Interviewer: What is the target, and where does the binder sit on it?

Designer: It is a PIN domain-containing protein from Betaproteobacteria, possibly one domain of the full protein. The binder, a nanobody, is modelled against a mostly helical surface. None of these designs has been made or assayed, so structures and outcomes alike are predictions.

Interviewer: The target sequence is: MRIFLDANVLFSAAKSDGAVRQLLGLLAQSGCASCVDAYVVEEARRNLAAKFPASIPYLNELLTTVEVIPTRAQPAGQATYGLPEKDRPVMAAAIAGHCDILVTGDKAHFAPLYGKRIEGVEILSPAMLGLKVLTRRS

The starting nanobody is: QVQLQESGGGLVQAGGSLRLSCVASGRTISTDAMVWFRQAPGKERKFVAAILLDATRYAESVKGRFTISRDNAKNTVHLQMNSLKPEDTAVYYCHSYDFRLFKSYWGKGTQVTVSS

Here is the predicted structure of the unmutated complex.
């Protein structure tokens, strides 16, 4: 399973040894491939530098374990999926990278899409992804 | 010592309802993934429903009929089973997954029998 990580997932995993970092450990143990692009990495790095600069080394270490895929510009004239302009490149990259899942903690913008599949990509919260990985073999 | 105790199983007619409970002791389950599995005689254990924080997941065969919920104050997870069918007959197991330790805990199971 190929899983695209939104910037808030990278941020939460790098910031502390909490639920999101533990989720990434579960993904690795389950043979899932994590994917990012430069767009989400730059956003996570900016936010960590501003709020938790001591976590930057952990972000750099984390990035050695994920696949980096090409950033996609927001396509003109395509469906917006009800997303703000800043989130459309994340969706576009996940689709173009042939990811099975986009995981994001941004409930404000993605909650109407949770559990839906858009052009082959299922949109999940971190908790939903954890449940899917734990229960997929049954 | 962690223990999971299921209750609420029994014999019910098709179309009826049951409510299963799983009470945990020895650890707080509020941040665990809590899962109901079931095992019919001679078959593999199958996923039924799961809850983690505010997220839920259901097997396709039970969607719209079963509801999983959590009562963190009582350290308990529930499975409300409505519109029961004979094919729901199984032993139902409560399962807890601790993400911090990557460790699973299992209950002993409770029998559900649905007569036609």
């Amino acid at each position: 399973m190929r899983i695209f990580l939104d910037a808030n997932v990278l941020f939460s995993a790098a910031k502390s040894d909490g639920a999101v970092r533990q989720l990434l450990g579960l993904l690795a143990q389950s043979g899932c491939a994590s994917c990012v692009d430069a767009y989400v990495v730059e956003e996570a790095r900016r936010n960590l530098a501003a709020k938790f600069p001591a976590s930057i080394p952990y972000l750099n270490e984390l990035l050695t374990t994920v696949e980096v895929i090409p950033t996609r510009a927001q396509p003109a004239g395509q469906a917006t999926y009800g997303l703000p302009e800043k989130d459309r490149p994340v969706m576009a990259a996940a689709i173009a990278g042939h990811c099975d899942i986009l995981v994001t903690g941004d409930k404000a913008h993605f909650a109407p899409l949770y559990g839906k599949r858009i052009e082959g990509v299922e949109i999940l919260s971190p908790a939903m992804l954890g449940l899917k990985v734990l229960t997929r073999r049954s | 010592q962690v223990q999971l105790q299921e209750s609420g199983g029994g014999l019910v007619q098709a179309g009826g309802s049951l409510r299963l409970s799983c009470v945990a002791s020895g650890r707080t389950i509020s941040t665990d993934a809590m899962v109901w599995f079931r095992q019919a005689p001679g078959k593999e254990r199958k996923f039924v429903a799961a809850i983690l924080l505010d997220a839920t997941r259901y097997a396709e065969s039970v969607k719209g009929r079963f509801t999983i919920s959590r009562d963190n104050a009582k350290n308990t997870v529930h499975l409300q089973m409505n519109s029961l069918k004979p094919e729901d007959t199984a032993v139902y197991y409560c399962h807890s997954y601790d993400f911090r330790l990557f460790k699973s805990y299992w209950g002993k199971g409770t029998q559900v029998t649905v007569s036609s």

Numbering runs sequentially along each chain, without an antibody scheme. What happens with Ile51Leu and Arg57Asn, in the binder's CDR2?

Designer: Ile51 only grazes target Leu131, while Arg57 lies against Leu131 and the like-charged Lys132 and hydrogen-bonds to Thr135. The predicted effect is strongly negative, with no reliable placement of the binder. Asparagine may be too short to replace arginine, though either substitution could be responsible.

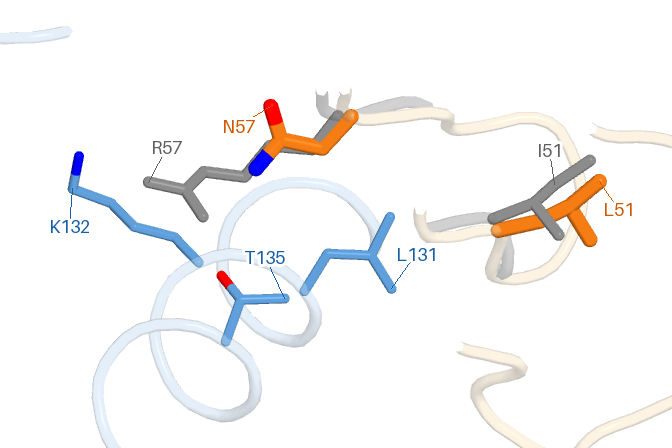
Arg57Asn and Ile51Leu near target Leu131, Lys132 and Thr135, with old side chains gray, new ones orange and target residues blue. Here and below, any dashes link polar atoms that lie close in one sampled model; the description keeps to bonds found in a majority of the models.

Interviewer: What about Thr31Gly, in CDR1?

Designer: Thr31 has no stable contact with the target. The substitution is predicted to be neutral and is not kept. Glycine makes no lasting contact either, which probably explains the tolerance.

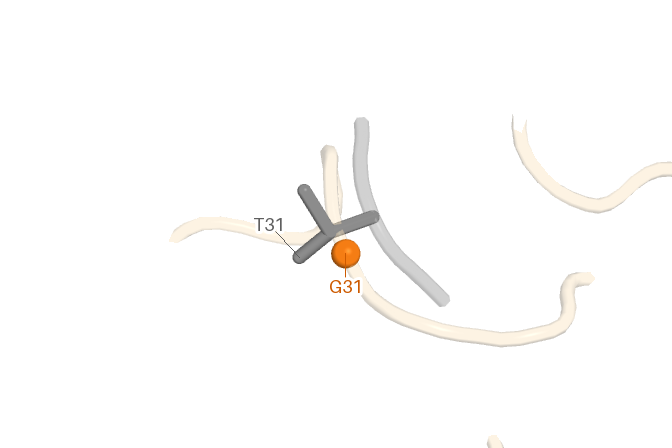
Thr31Gly, with no target residue near enough to draw.

Interviewer: And Leu52Val, in CDR2?

Designer: Leu52 rests on target Ala127 and Leu131. This mutant ranks far lower than the start, still our baseline, and its binding position becomes uncertain. Valine is also hydrophobic but shorter, so it may fail to reach that patch.

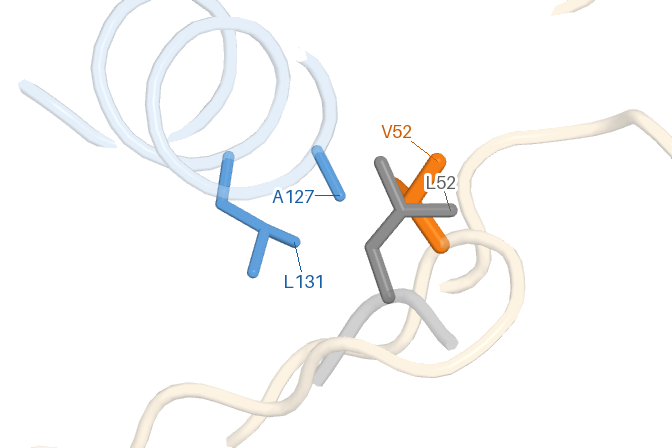
Leu52Val beside target Ala127 and Leu131.

Interviewer: How does Val35His fare?

Designer: Val35, in CDR1, sits against target Thr135. Histidine is predicted to be very harmful, and no convincing complex emerges. A larger, more polar ring plausibly fits poorly in valine's space.

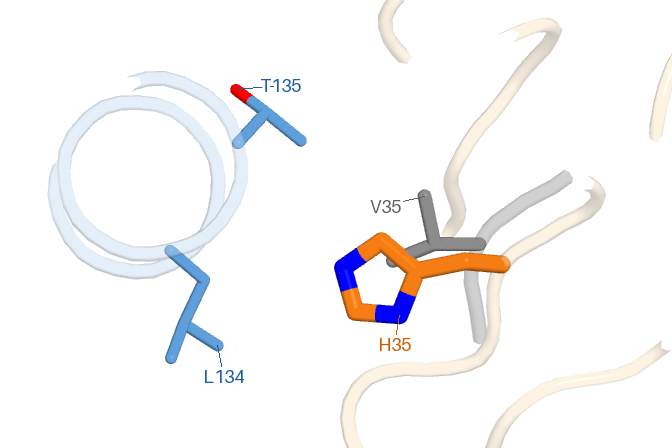
Val35His near target Leu134 and Thr135.

Interviewer: Suppose CDR3 takes Tyr97Ile, Phe99Val and Arg100Leu together.

Designer: Both aromatic residues lean on target Leu26 and Leu134, while Arg100 brushes Asp17 and Gln22. The combination is predicted to be strongly deleterious, leaving no dependable binding arrangement. Losing two broad rings over the leucines is a likely cause, but the three effects cannot be separated.

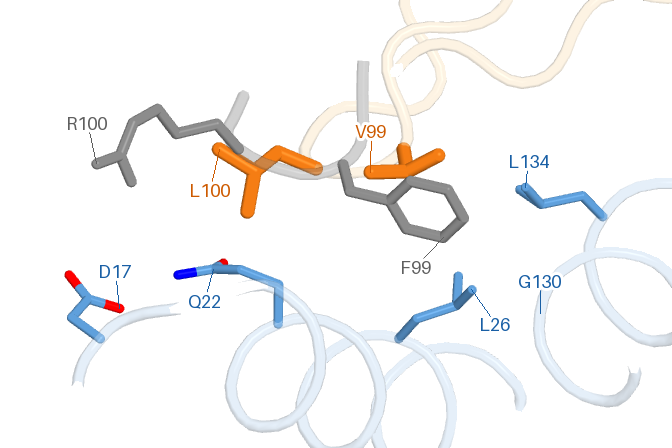
Phe99Val and Arg100Leu with target Asp17, Gln22, Leu26, Gly130 and Leu134.

Interviewer: What does Phe102Gly do in the same loop?

Designer: Phe102 touches target Gly25, Leu26 and Gln29. The predicted effect is positive, and this mutant becomes the baseline. Glycine has no steady contact itself, but the binder's Phe99 gains target Ala19 and Gly130, and its Arg100 gains Ala19. Removing the ring may let this version of the loop settle differently.

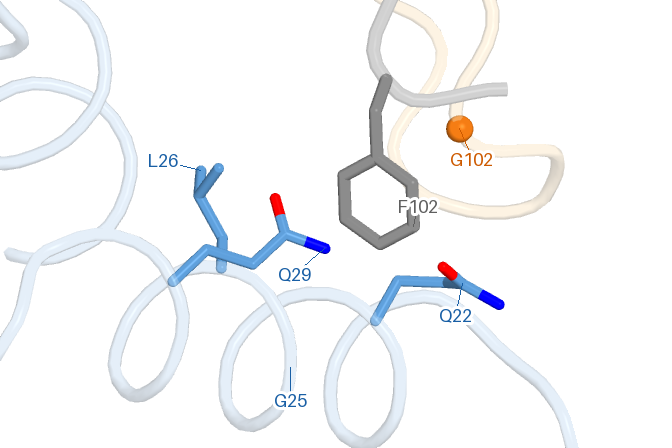
Phe102Gly near target Gln22, Gly25, Leu26 and Gln29.

Interviewer: And adding Leu52Trp with Arg100Lys?

Designer: In the baseline, Leu52 meets target Ala127 and Leu131, and Arg100 meets Ala19. The pair ranks higher, so both are carried forward. Trp52 keeps leucine's partners and adds target Ala19, Leu23 and Gly130. Lys100 just skims Gln22, and the binder's Phe99 trades Ala19 and Gly130 for Gln22. The indole plausibly fills a hydrophobic space between helices, although its contribution is not isolated from lysine's.

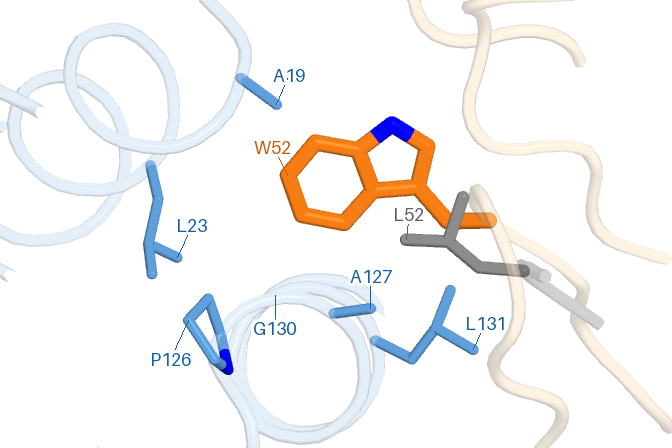
Leu52Trp among target Ala19, Leu23, Pro126, Ala127, Gly130 and Leu131.

Interviewer: What comes of Gly102Phe with Lys103Arg?

Designer: Neither old CDR3 residue holds a contact with the target. The pair is predicted to be harmless but no improvement, so the baseline stands. Phe102 touches target Gly25 and Gln29, while Arg103 finds no steady partner. Since removing this ring ranks higher in the starting design, its effect may depend on the surrounding sequence.

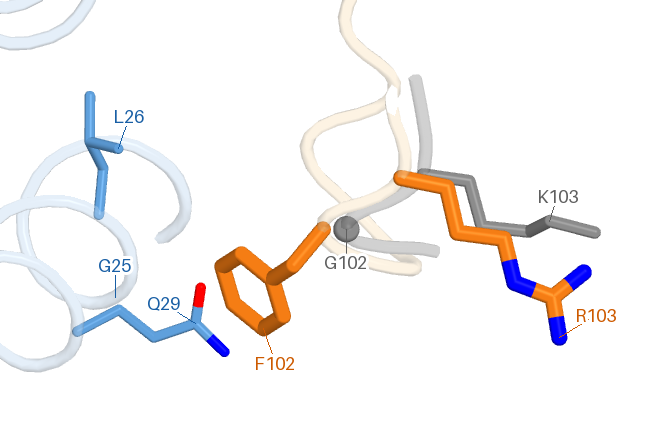
Gly102Phe and Lys103Arg with target Gly25, Leu26 and Gln29.

Interviewer: How about Leu53Val in CDR2 with Tyr97Met in CDR3?

Designer: Leu53 contacts target Ala127, and Tyr97 covers Leu26 and Leu134. The mutant ranks much lower. Val53 scarcely reaches Ala127, and Met97 makes no stable contact. Both positions lose hydrophobic packing, and either loss could matter.

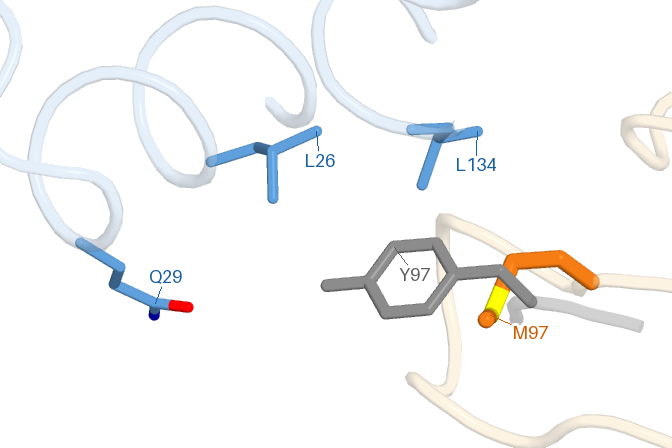
Tyr97Met near target Leu26, Gln29 and Leu134.

Interviewer: Take Ala50Leu, Ile51Val and Arg57Asn, all in CDR2.

Designer: Ala50 sits on target Leu131, which Ile51 grazes, and Arg57 spans Leu131, Lys132 and Thr135. Together the substitutions are predicted to be very harmful, and the binder cannot be placed with confidence. Crowding at position 50 or loss of arginine's hydrogen bond could each contribute.

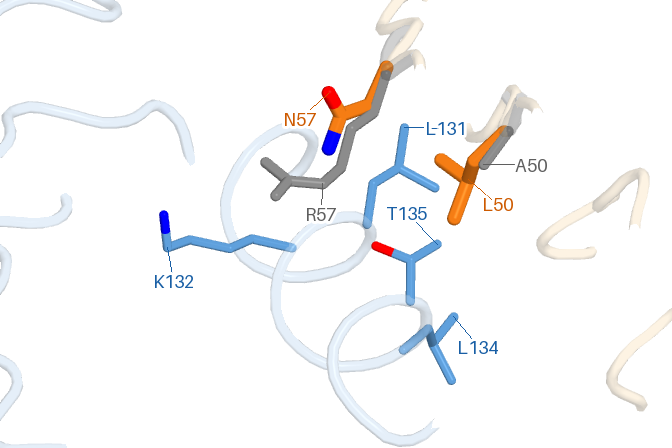
Arg57Asn and Ala50Leu, laid onto the earlier design's pose, with target Leu131, Lys132, Leu134 and Thr135.

Interviewer: What if Ala50Leu comes with Thr56Ser instead?

Designer: Ala50 again rests on target Leu131, which Thr56 touches only lightly. The predicted effect is strongly negative, with no trustworthy pose. Both mutants carrying Leu50 fare badly, suggesting little room there, though neither has that substitution alone.

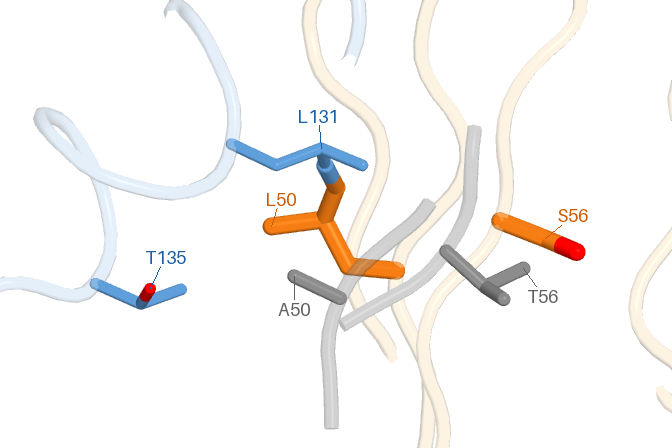
Ala50Leu and Thr56Ser near target Leu131 and Thr135.

Interviewer: What about Thr28Ser in CDR1, with Gly102Pro and Lys103Arg in CDR3?

Designer: None of the three old residues engages the target steadily. The set is predicted to be beneficial and joins the baseline. Pro102 now rests against target Gln29, while Ser28 and Arg103 make no lasting contact. Proline may also stiffen the loop in a useful shape, but the credit belongs to the set.

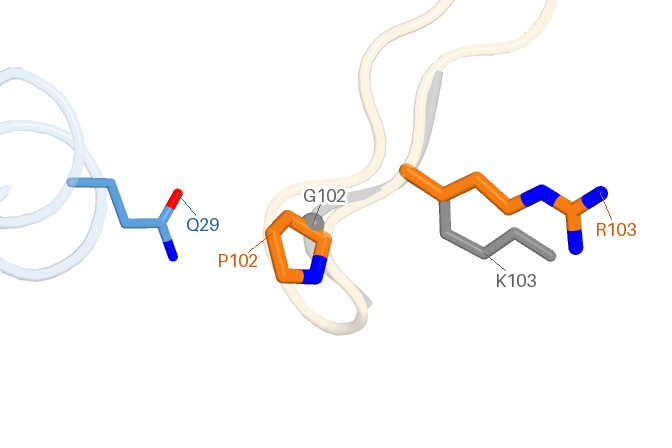
Gly102Pro and Lys103Arg with target Gln29.

Interviewer: And Trp52Arg?

Designer: Trp52 covers target Ala19, Leu23, Ala127, Gly130 and Leu131. With arginine, the design ranks far lower. Only the Leu131 contact survives, and the binder's neighbouring Leu53 loses a contact with Ala19. A flexible, charged side chain seems a poor match for this nonpolar patch. Along with the valine result, that points to a need for hydrophobic bulk.

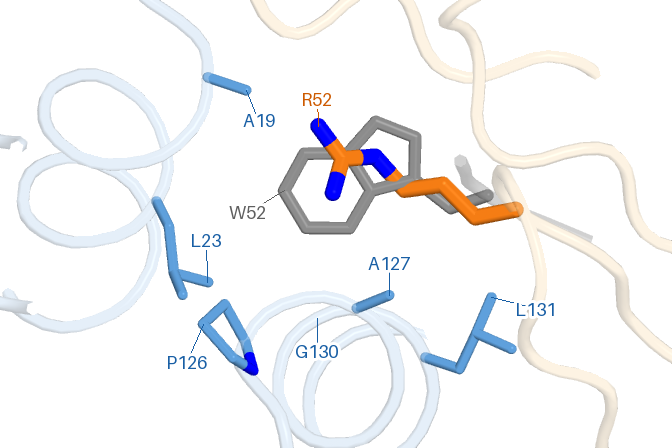
Trp52Arg among target Ala19, Leu23, Pro126, Ala127, Gly130 and Leu131.

Interviewer: How does Phe99Met compare with the baseline?

Designer: Phe99, in CDR3, lies against target Gln22, Leu26 and Leu134. Methionine is predicted to be neutral, and phenylalanine stays. Met99 retains Gln22 and Leu26 but gives up Leu134, so a sizeable hydrophobic side chain may be enough here without a ring.

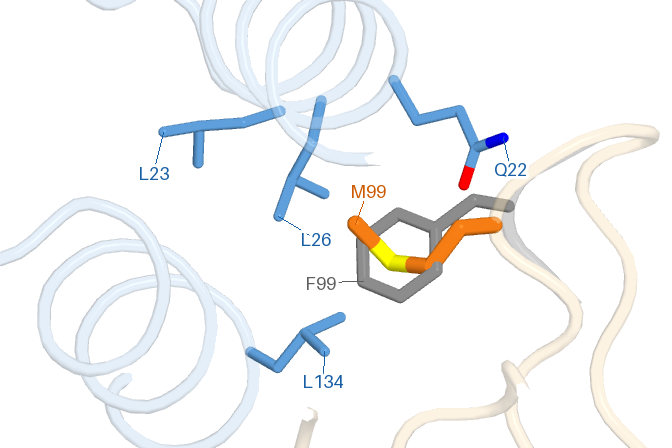
Phe99Met beside target Gln22, Leu23, Leu26 and Leu134.

Interviewer: What happens with Ala55Val, Tyr97His and Pro102Glu?

Designer: Ala55, in CDR2, touches target Ala127 and Met128. Tyr97 lies on Leu26 and Leu134 and now hydrogen-bonds to Gln29, which Pro102 also touches. The trio is predicted to be strongly deleterious and is dropped. Val55 and Glu102 keep their predecessors' partners, but His97 holds only Leu134, and the salt bridge between binder Asp54 and target Lys107 disappears. Those losses may explain the fall, though no single substitution can be blamed.

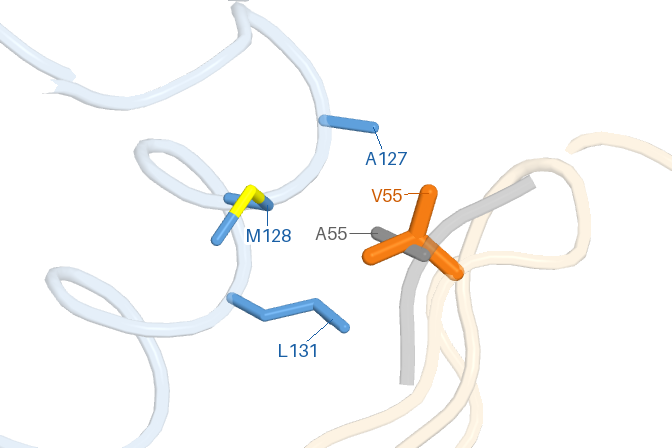
Ala55Val near target Ala127, Met128 and Leu131.

Interviewer: Which design comes out best overall?

Designer: The one carrying Thr28Ser, Leu52Trp, Arg100Lys, Phe102Pro and Lys103Arg relative to the start. It ranks far higher than the starting nanobody, and its interface is predicted with confidence.

Its sequence is: QVQLQESGGGLVQAGGSLRLSCVASGRSISTDAMVWFRQAPGKERKFVAAIWLDATRYAESVKGRFTISRDNAKNTVHLQMNSLKPEDTAVYYCHSYDFKLPRSYWGKGTQVTVSS

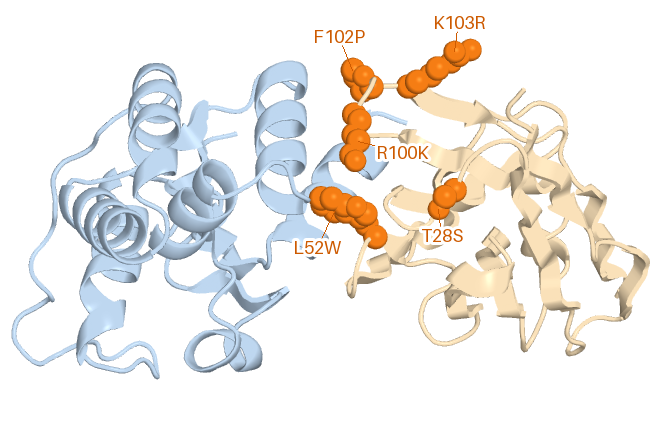
The final complex, with the target pale blue, the binder pale orange and side chains that differ from the start as orange spheres.

Interviewer: So what does this target want from a binder?

Designer: The predictions favor broad hydrophobic coverage of its helices. In CDR2, that means a large nonpolar residue at position 52, tryptophan in the best design, reaching from target Ala19 and Leu23 to Ala127 and Leu131. Around it, they support keeping small alanines at 50 and 55, Leu53, Asp54 for its salt bridge to target Lys107, and Arg57 for its hydrogen bond to target Thr135, although that evidence comes from combined substitutions.

In CDR3, they favor Tyr97 over target Leu26 and Leu134, with phenylalanine or methionine at 99. Position 102 accepts several side chains, with proline against target Gln29 in the best design.

They argue most directly against valine or arginine at binder position 52 and histidine in place of Val35. More tentatively, they warn against enlarging Ala50, shortening Arg57 or replacing Tyr97.